# Nanobody substitutions against a DUF4936 family protein

The target is a DUF4936 family protein from Oxalobacteraceae, possibly a single domain of it.

Target sequence: MDLYIYYRVGTAQAISLFGKIKGVQAMLQARLGIAGALKRRPGEQDGLQTWMEIYPDIPPAQADAFSRTLAQALADCGAADLISGERHVEQFEDVAPCA

Starting nanobody, numbered sequentially along the chain: QVQLQESGGGLVQAGGSLRLSCAASGIIRRILVMAWYRQTPGKQRERIAIIYLNGKIKYVDSVKGRFTISRDDAKNTMYLQMNSLIPEDTAVYYCNLVGLGSHGLKDFWGRGTQVTVSS

Co-folded model of the target and the binder:
């Protein structure tokens, strides 16, 4: 199961948020073996950017525990205070013919 | 409240095999990572095998191809199959579990089991 997380961030906060997200992603790679990615929509609108965090290969049985670990790490480093509006979380899995 | 117990250690001749087991007891909300470590006197513990959250397995080069880590999720038990043992494998072997605690990730350690490989 892949976890997709998106939100808006002001261009003035983007450098600080980038450092915090990358720090948390490095910790998750080292401790849990999950290789996170960080992407954005090209450009900006009204001084805001749209960012996407991607966490692949999360076992469905561990998705809640992983999400709580991620949320705690983001709160501990102050990343949650830098985003604008809601943090949207979506789960996706591979499309299988016989799923 | 979590207790880890290793078993299966002992004395074995070079070329022999042992299977270590690590059973977890107590309340563990979520086990996220499982690993085996070993330690010789006067040296730091070395992680020799790990199962990551997504099930990916990694070994150090010195045991690759000879040791196999596995788990039984129904029993909360981890195993280390050790084949083609050599005297350099003599160490105390520890199991390690990483789980979610009240303040993030928490490590749980077993007491260790001695493995002695005679020439």
């Amino acid at each position: 199961m892949d976890l997709y997380i998106y939100y808006r961030v002001g261009t003035a906060q983007a450098i600080s948020l980038f450092g915090k997200i990358k720090g948390v992603q490095a910790m998750l790679q080292a401790r849990l073996g999950i290789a996170g990615a960080l992407k954005r929509r090209p450009g900006e609108q009204d001084g805001l950017q749209t960012w996407m965090e991607i966490y692949p290969d999360i076992p469905p049985a561990q998705a809640d525990a992983f999400s709580r670990t991620l949320a705690q790490a983001l709160a501990d480093c102050g990343a949650a205070d830098l985003i604008s509006g809601e943090r949207h979380v979506e789960q996706f899995e591979d499309v299988a013919p016989c799923a | 409240q979590v207790q880890l117990q290793e078993s299966g250690g002992g004395l074995v001749q070079a070329g022999g095999s042992l299977r270590l087991s690590c059973a977890a007891s107590g309340i563990i909300r979520r086990i996220l990572v499982m690993a085996w470590y070993r330690q010789t006197p006067g040296k730091q513990r070395e992680r020799i095998a790990i199962i990551y959250l997504n099930g990916k397995i990694k070994y150090v080069d010195s045991v690759k191809g000879r040791f196999t880590i596995s788990r039984d999720d129904a029993k909360n038990t981890m195993y280390l199959q050790m084949n083609s043992l050599i005297p350099e494998d003599t160490a105390v072997y520890y199991c390690n579990l990483v789980g979610l605690g009240s303040h993030g990730l928490k490590d749980f350690w077993g007491r260790g089991t001695q493995v002695t490989v005679s020439s």

All structures and outcomes described here are computed, and none has been measured in an experiment.

## Step 1: Leu105Tyr

Leu105Tyr, in the binder's CDR3, gives a large predicted loss. Leucine rests against target Arg31, Leu32 and Thr69. Tyrosine keeps Arg31 and Thr69, hydrogen-bonds to Arg31 and reaches Met27, but no longer touches target Leu32. That nonpolar contact may be worth more than the new hydrogen bond. The starting design remains the parent sequence.

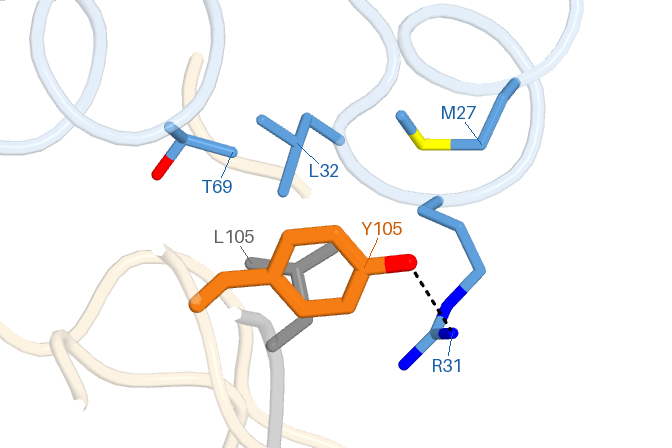
Leu105Tyr beside target Met27, Arg31, Leu32 and Thr69, with the old side chain in gray, the new one in orange and target residues in blue. Here and below, any dashes link polar atoms that lie close in one sampled model; the text goes by what most predictions agree on, which may be fewer bonds.

## Step 2: Leu53Phe and Asp107Glu

With Leu53Phe in CDR2 and Asp107Glu in CDR3, the nanobody is much less likely to bind, by the model. In the parent sequence, Leu53 makes a backbone hydrogen bond with target Leu32 and nestles among Leu32, Ile34, Gln62 and Phe66, while Asp107 forms a salt bridge with target Arg31. The variant cannot be placed reliably. The ring may be too bulky or the longer acid poorly positioned, but the effects cannot be separated. Neither is kept.

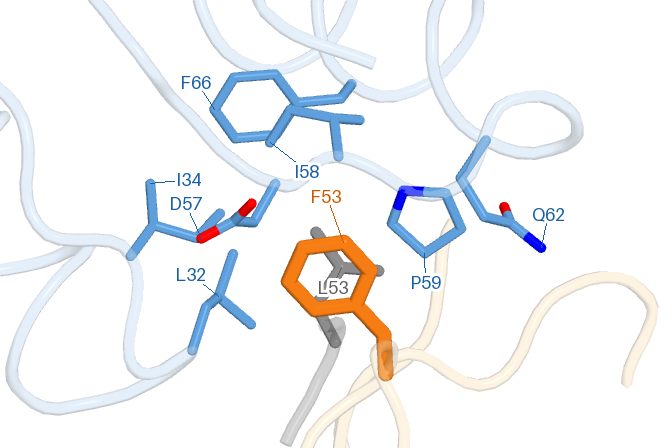
Leu53Phe with target Leu32, Ile34, Gln62, Phe66 and neighboring residues.

## Step 3: Tyr52Arg

Tyr52Arg, in CDR2, is expected to make a far weaker binder. Tyrosine lies over target Leu32 and Gly33, whereas the arginine variant has no dependable docking arrangement. A flexible, charged chain is probably a poor replacement for a flat ring here, especially near the positive target Arg31. Tyr52 stays.

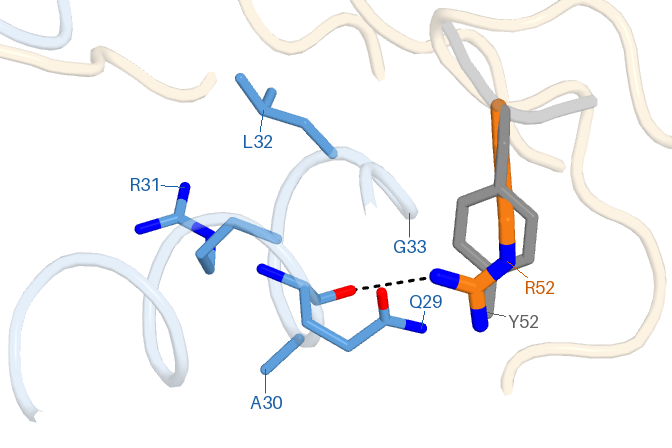
Tyr52Arg next to target residues Gln29 through Gly33.

## Step 4: Asn54Tyr

A large predicted loss follows Asn54Tyr, also in CDR2. The small, polar asparagine fits against target Ile34 and Asp57. With tyrosine, the model finds no convincing complex, so crowding by the larger ring is only a guess. The parent sequence is unchanged.

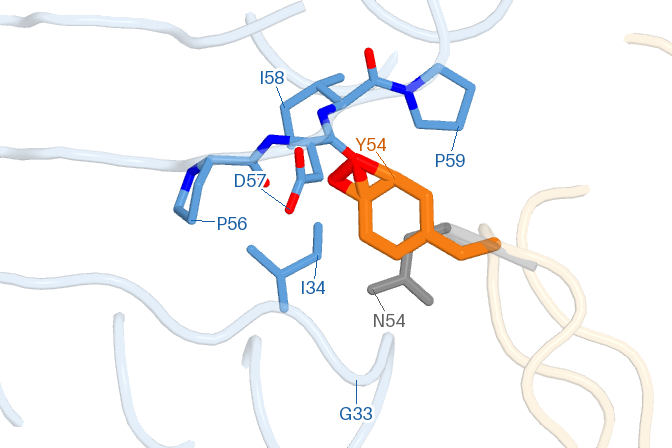
Asn54Tyr near target Gly33, Ile34 and Pro56 through Pro59.

## Step 5: Asp107Trp

Asp107Trp leaves the nanobody far less likely to bind, by the model. Aspartate pairs with target Arg31, and the bulky, uncharged tryptophan cannot form that salt bridge. The variant's position on the target is uncertain, which suggests that the charge pair helps anchor CDR3. The substitution is dropped.

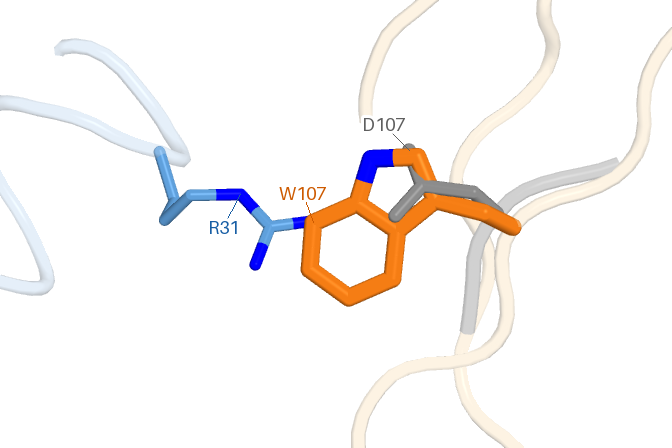
Asp107Trp and target Arg31, with the variant laid onto the earlier design's pose.

## Step 6: Asp107Tyr

The Asp107Tyr variant is expected to be a much weaker binder. Tyrosine can accept a hydrogen bond, but it lacks the charge that ties aspartate to target Arg31, and again no trustworthy pose emerges. An aromatic ring seems unable to stand in for the short acid. Asp107 remains.

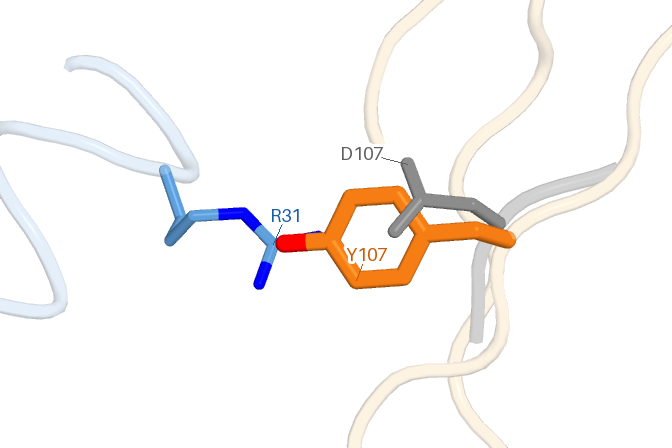
Asp107Tyr beside target Arg31, with the variant superposed on the earlier design's pose.

## Step 7: Leu53Val

Leu53Val leaves predicted binding about the same. Valine preserves the backbone hydrogen bond and the contacts with target Leu32, Ile34 and Gln62, but falls short of Phe66. Elsewhere, binder Tyr52 meets target Arg31, and binder His103 touches Gln72 and hydrogen-bonds to Asp76. The site appears to tolerate a smaller aliphatic residue, but with no clear advantage, the parent sequence keeps Leu53.

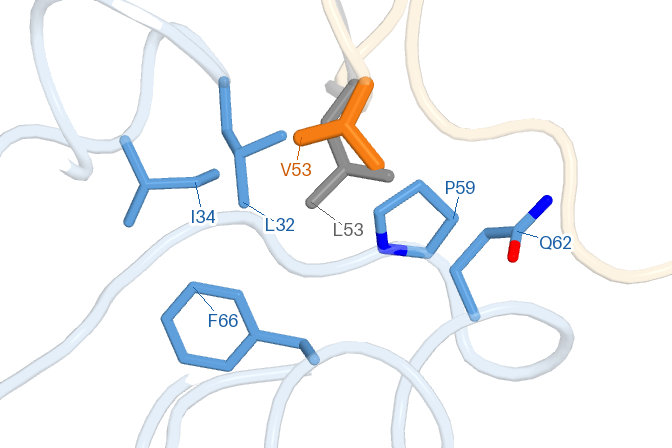
Leu53Val among target Leu32, Ile34, Pro59, Gln62 and Phe66.

## Step 8: Leu100Met and Asp107Pro

Together, Leu100Met and Asp107Pro in CDR3 bring a large predicted loss. Leu100 sits against Ala65 and Thr69 on a target helix, and Asp107 pairs with target Arg31. No reliable complex is found for the variant. Proline removes the charge and constrains the backbone, which could be explanation enough, but methionine's share is unknown. Both are discarded.

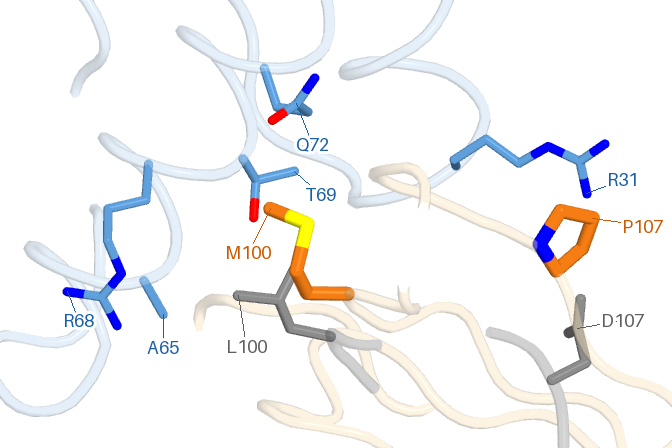
Leu100Met and Asp107Pro with target Arg31, Ala65, Arg68, Thr69 and Gln72.

## Step 9: Leu32Phe

Leu32Phe, in the binder's CDR1, is expected to make a stronger binder. The old leucine touches only the target's own Leu32. Phenylalanine holds that contact and extends to target Gln62, Ala65 and Thr69. Its broad nonpolar ring plausibly fills space between the two helical segments that leucine leaves open. This variant becomes the parent sequence.

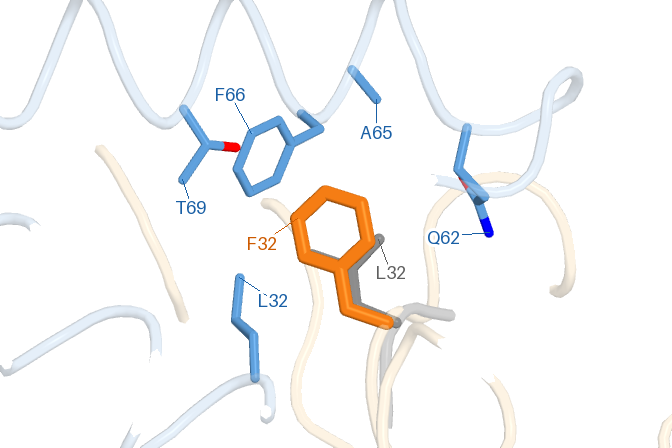
Binder Leu32Phe against target Leu32, Gln62, Ala65, Phe66 and Thr69.

## Step 10: His103Ser

Predicted binding is essentially unchanged by His103Ser in CDR3. In the current parent sequence, histidine leans on target Gln72 and hydrogen-bonds to both Gln72 and Asp76. Serine makes no lasting contact, while binder Leu100 picks up target Thr69. The histidine's bonds may add little because water can satisfy the same polar groups. His103 is retained.

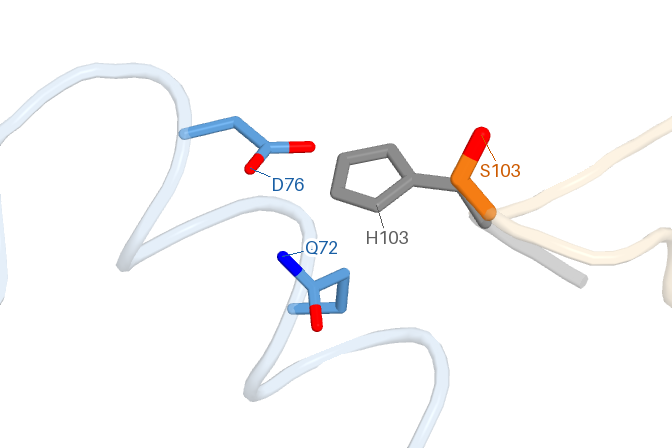
His103Ser opposite target Gln72 and Asp76.

## Step 11: Arg30Thr and Asp107Gln

Arg30Thr in CDR1, combined with Asp107Gln, makes binding much less likely, by the model. Binder Arg30 only grazes target Gln62, whereas Asp107 supplies the salt bridge to target Arg31. The variant has no well-defined placement. Losing the acid fits the earlier results at position 107, though threonine may also contribute. Neither substitution is carried forward.

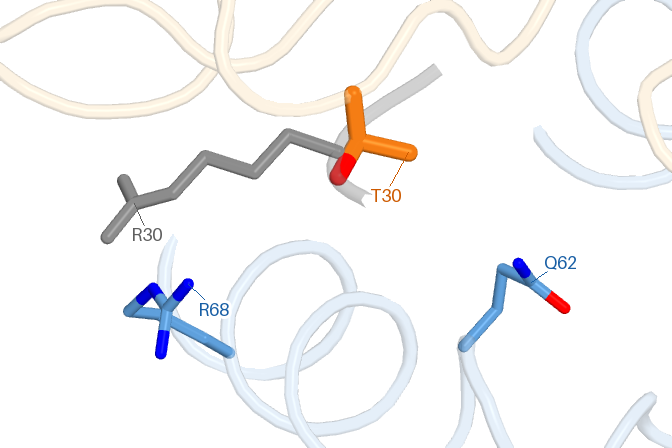
Arg30Thr near target Gln62 and Arg68.

## Step 12: Leu53Lys

For Leu53Lys, the result is a large predicted loss. Along with its backbone hydrogen bond, leucine now contacts target Leu32, Ile34, Pro59, Gln62 and Phe66. The lysine variant cannot be docked with any certainty. Burying a charge in this mostly nonpolar pocket is probably costly, consistent with valine being tolerated there. Leu53 stays.

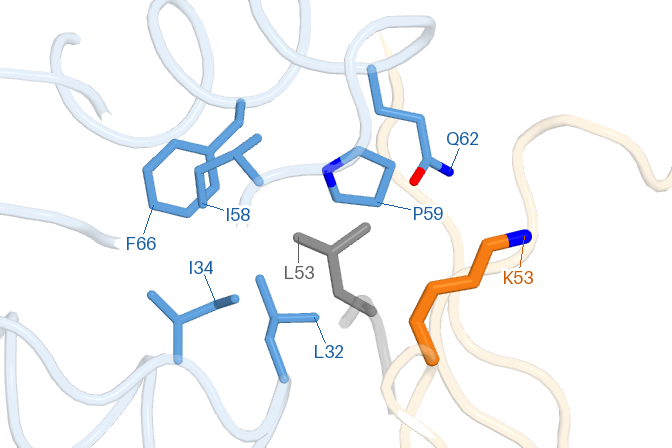
Leu53Lys amid target Leu32, Ile34, Ile58, Pro59, Gln62 and Phe66.

## Step 13: Ile31Arg and Tyr52Phe

With Ile31Arg in CDR1 and Tyr52Phe in CDR2, the nanobody is more likely to bind, by the model. The backbone of binder Ile31 hydrogen-bonds to target Gln62, which the new arginine merely brushes. Phe52 keeps tyrosine's contacts with target Leu32 and Gly33 and adds target Arg31, so the hydroxyl seems dispensable.

The surrounding interface shifts too. Binder Arg47 hydrogen-bonds to the backbone of target Ala30, and binder Leu100 reaches target Leu32 and Phe66, while binder Phe32 loses target Leu32, Ala65 and Thr69. Neither substitution can be credited alone, and both enter the parent sequence.

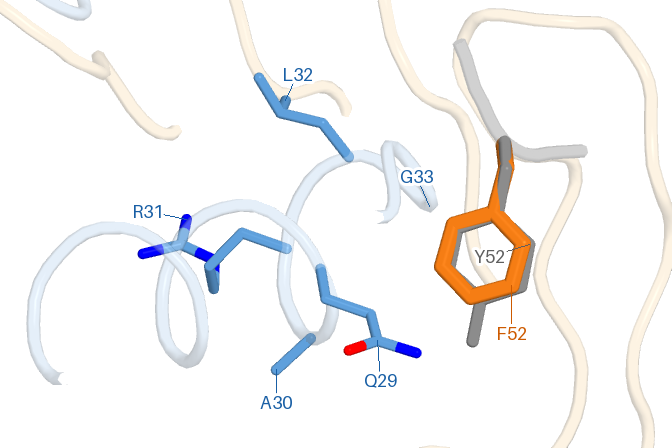
Tyr52Phe alongside target Gln29, Ala30, Arg31, Leu32 and Gly33.

## Step 14: Phe52Arg

Phe52Arg is expected to give a far weaker binder. Where phenylalanine covers target Arg31, Leu32 and Gly33, arginine retains only Gly33, and the backbone hydrogen bond from binder Gly101 to target Thr69 disappears. New contacts, including a salt bridge between binder Lys56 and target Asp57, do not compensate. As in step 3, a ring over target Leu32 appears to matter. Phe52 is kept.

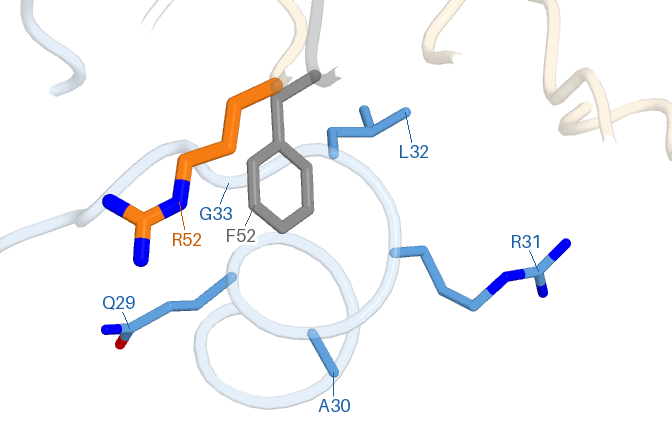
Phe52Arg facing target residues Gln29 through Gly33.

## Step 15: Phe52Tyr and Leu100His

Pairing Phe52Tyr with Leu100His produces a predicted loss. The restored tyrosine touches target Leu32 and Gly33 but not Arg31. Histidine gives up leucine's contacts with target Leu32 and Phe66, lying instead along Ala65, Arg68 and Thr69 with a hydrogen bond to Thr69. Binder Arg47 and Gly101 lose their hydrogen bonds to the target. Either substitution could be responsible, and the parent sequence takes neither.

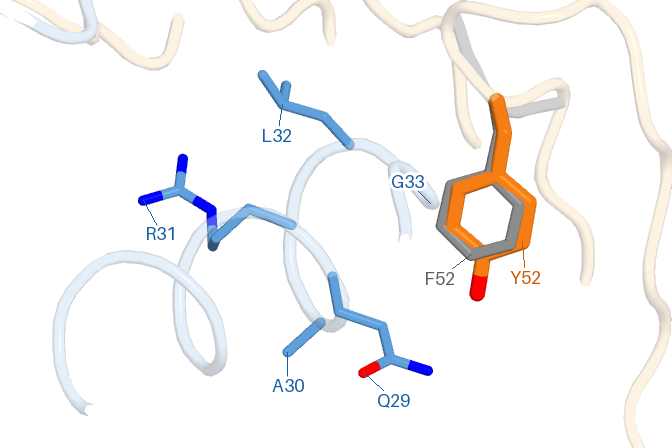
Phe52Tyr with target Gln29, Ala30, Arg31, Leu32 and Gly33.

## Step 16: Arg30Gly

Arg30Gly makes the nanobody less likely to bind, by the model. Both arginine and glycine only skim target Gln62, so direct contacts do not explain the result. Binder Arg31 gains target Pro59 and binder Leu100 gains Thr69, while Gly101 loses its hydrogen bond to Thr69. Glycine might make CDR1 too flexible. Arg30 remains.

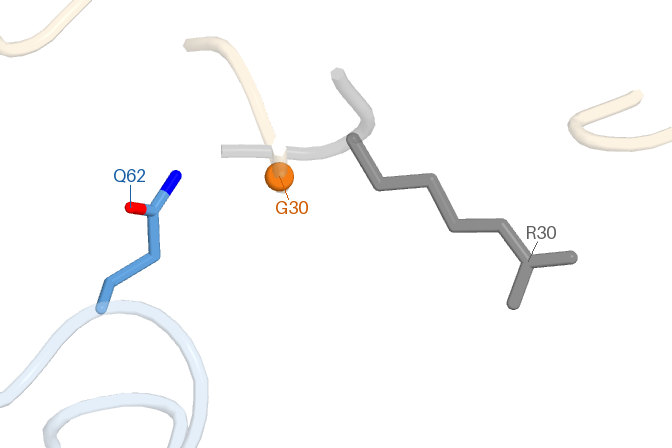
Arg30Gly close to target Gln62.

## Step 17: Leu100Glu

Leu100Glu yields a predicted gain. Leucine contacts target Leu32, Ala65 and Phe66, whereas glutamate lies against Ala65 and Arg68 and forms a salt bridge with Arg68. Binder Phe32 now touches target Leu32, Ala65 and Phe66, covering the nonpolar surface that leucine vacates.

The gain probably reflects the new charge pair, which histidine could not supply, together with this repacking. It comes despite the loss of binder Phe52's contact with target Arg31 and binder Gly101's hydrogen bond to Thr69. Glu100 joins the parent sequence.

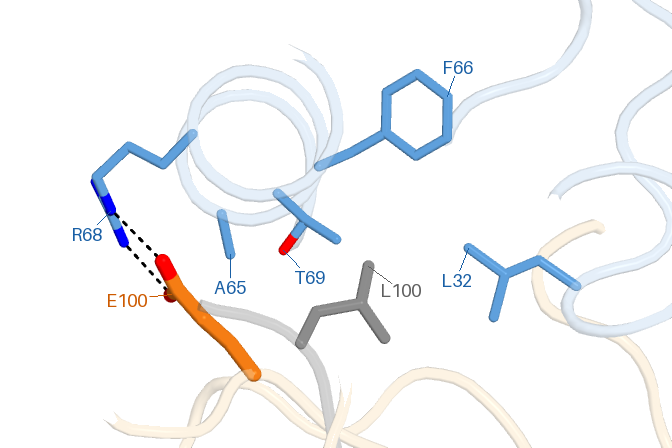
Leu100Glu with target Leu32, Ala65, Phe66, Arg68 and Thr69.

## The resulting design

The best design overall carries Ile31Arg, Leu32Phe, Tyr52Phe and Leu100Glu. It is expected to be a much stronger binder than the starting nanobody, and its interface is modelled with confidence.

Final sequence: QVQLQESGGGLVQAGGSLRLSCAASGIIRRRFVMAWYRQTPGKQRERIAIIFLNGKIKYVDSVKGRFTISRDDAKNTMYLQMNSLIPEDTAVYYCNLVGEGSHGLKDFWGRGTQVTVSS

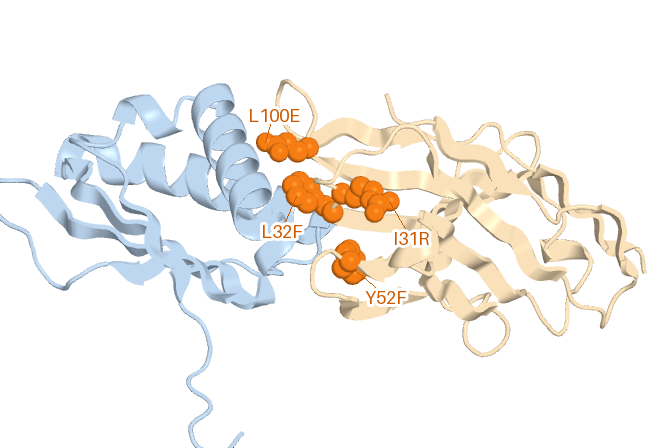
The whole final complex, with the target in pale blue, the binder in pale orange and side chains that differ from the start as orange spheres.

## What this target wants from a binder

The predictions favor nonpolar coverage of target Leu32 and the neighboring Ile34, Ala65 and Phe66. On the binder, that means phenylalanine at 32, an aromatic ring at 52, leucine at 105, and leucine or valine at 53, whose backbone hydrogen-bonds to target Leu32. Binder Val33 adds to this patch.

Around it, they favor acids facing the target's arginines: Asp107 for Arg31 and Glu100 for Arg68. Every variant lacking Asp107 shows a large predicted loss, although only tryptophan and tyrosine are tested alone. Binder position 54 does better with the small asparagine than with tyrosine, while His103 seems optional.

The predictions argue against arginine at binder position 52, lysine at 53, tyrosine at 54 or 105, and glycine at 30. Extra hydrogen bonds or salt bridges do not appear to make up for uncovering target Leu32.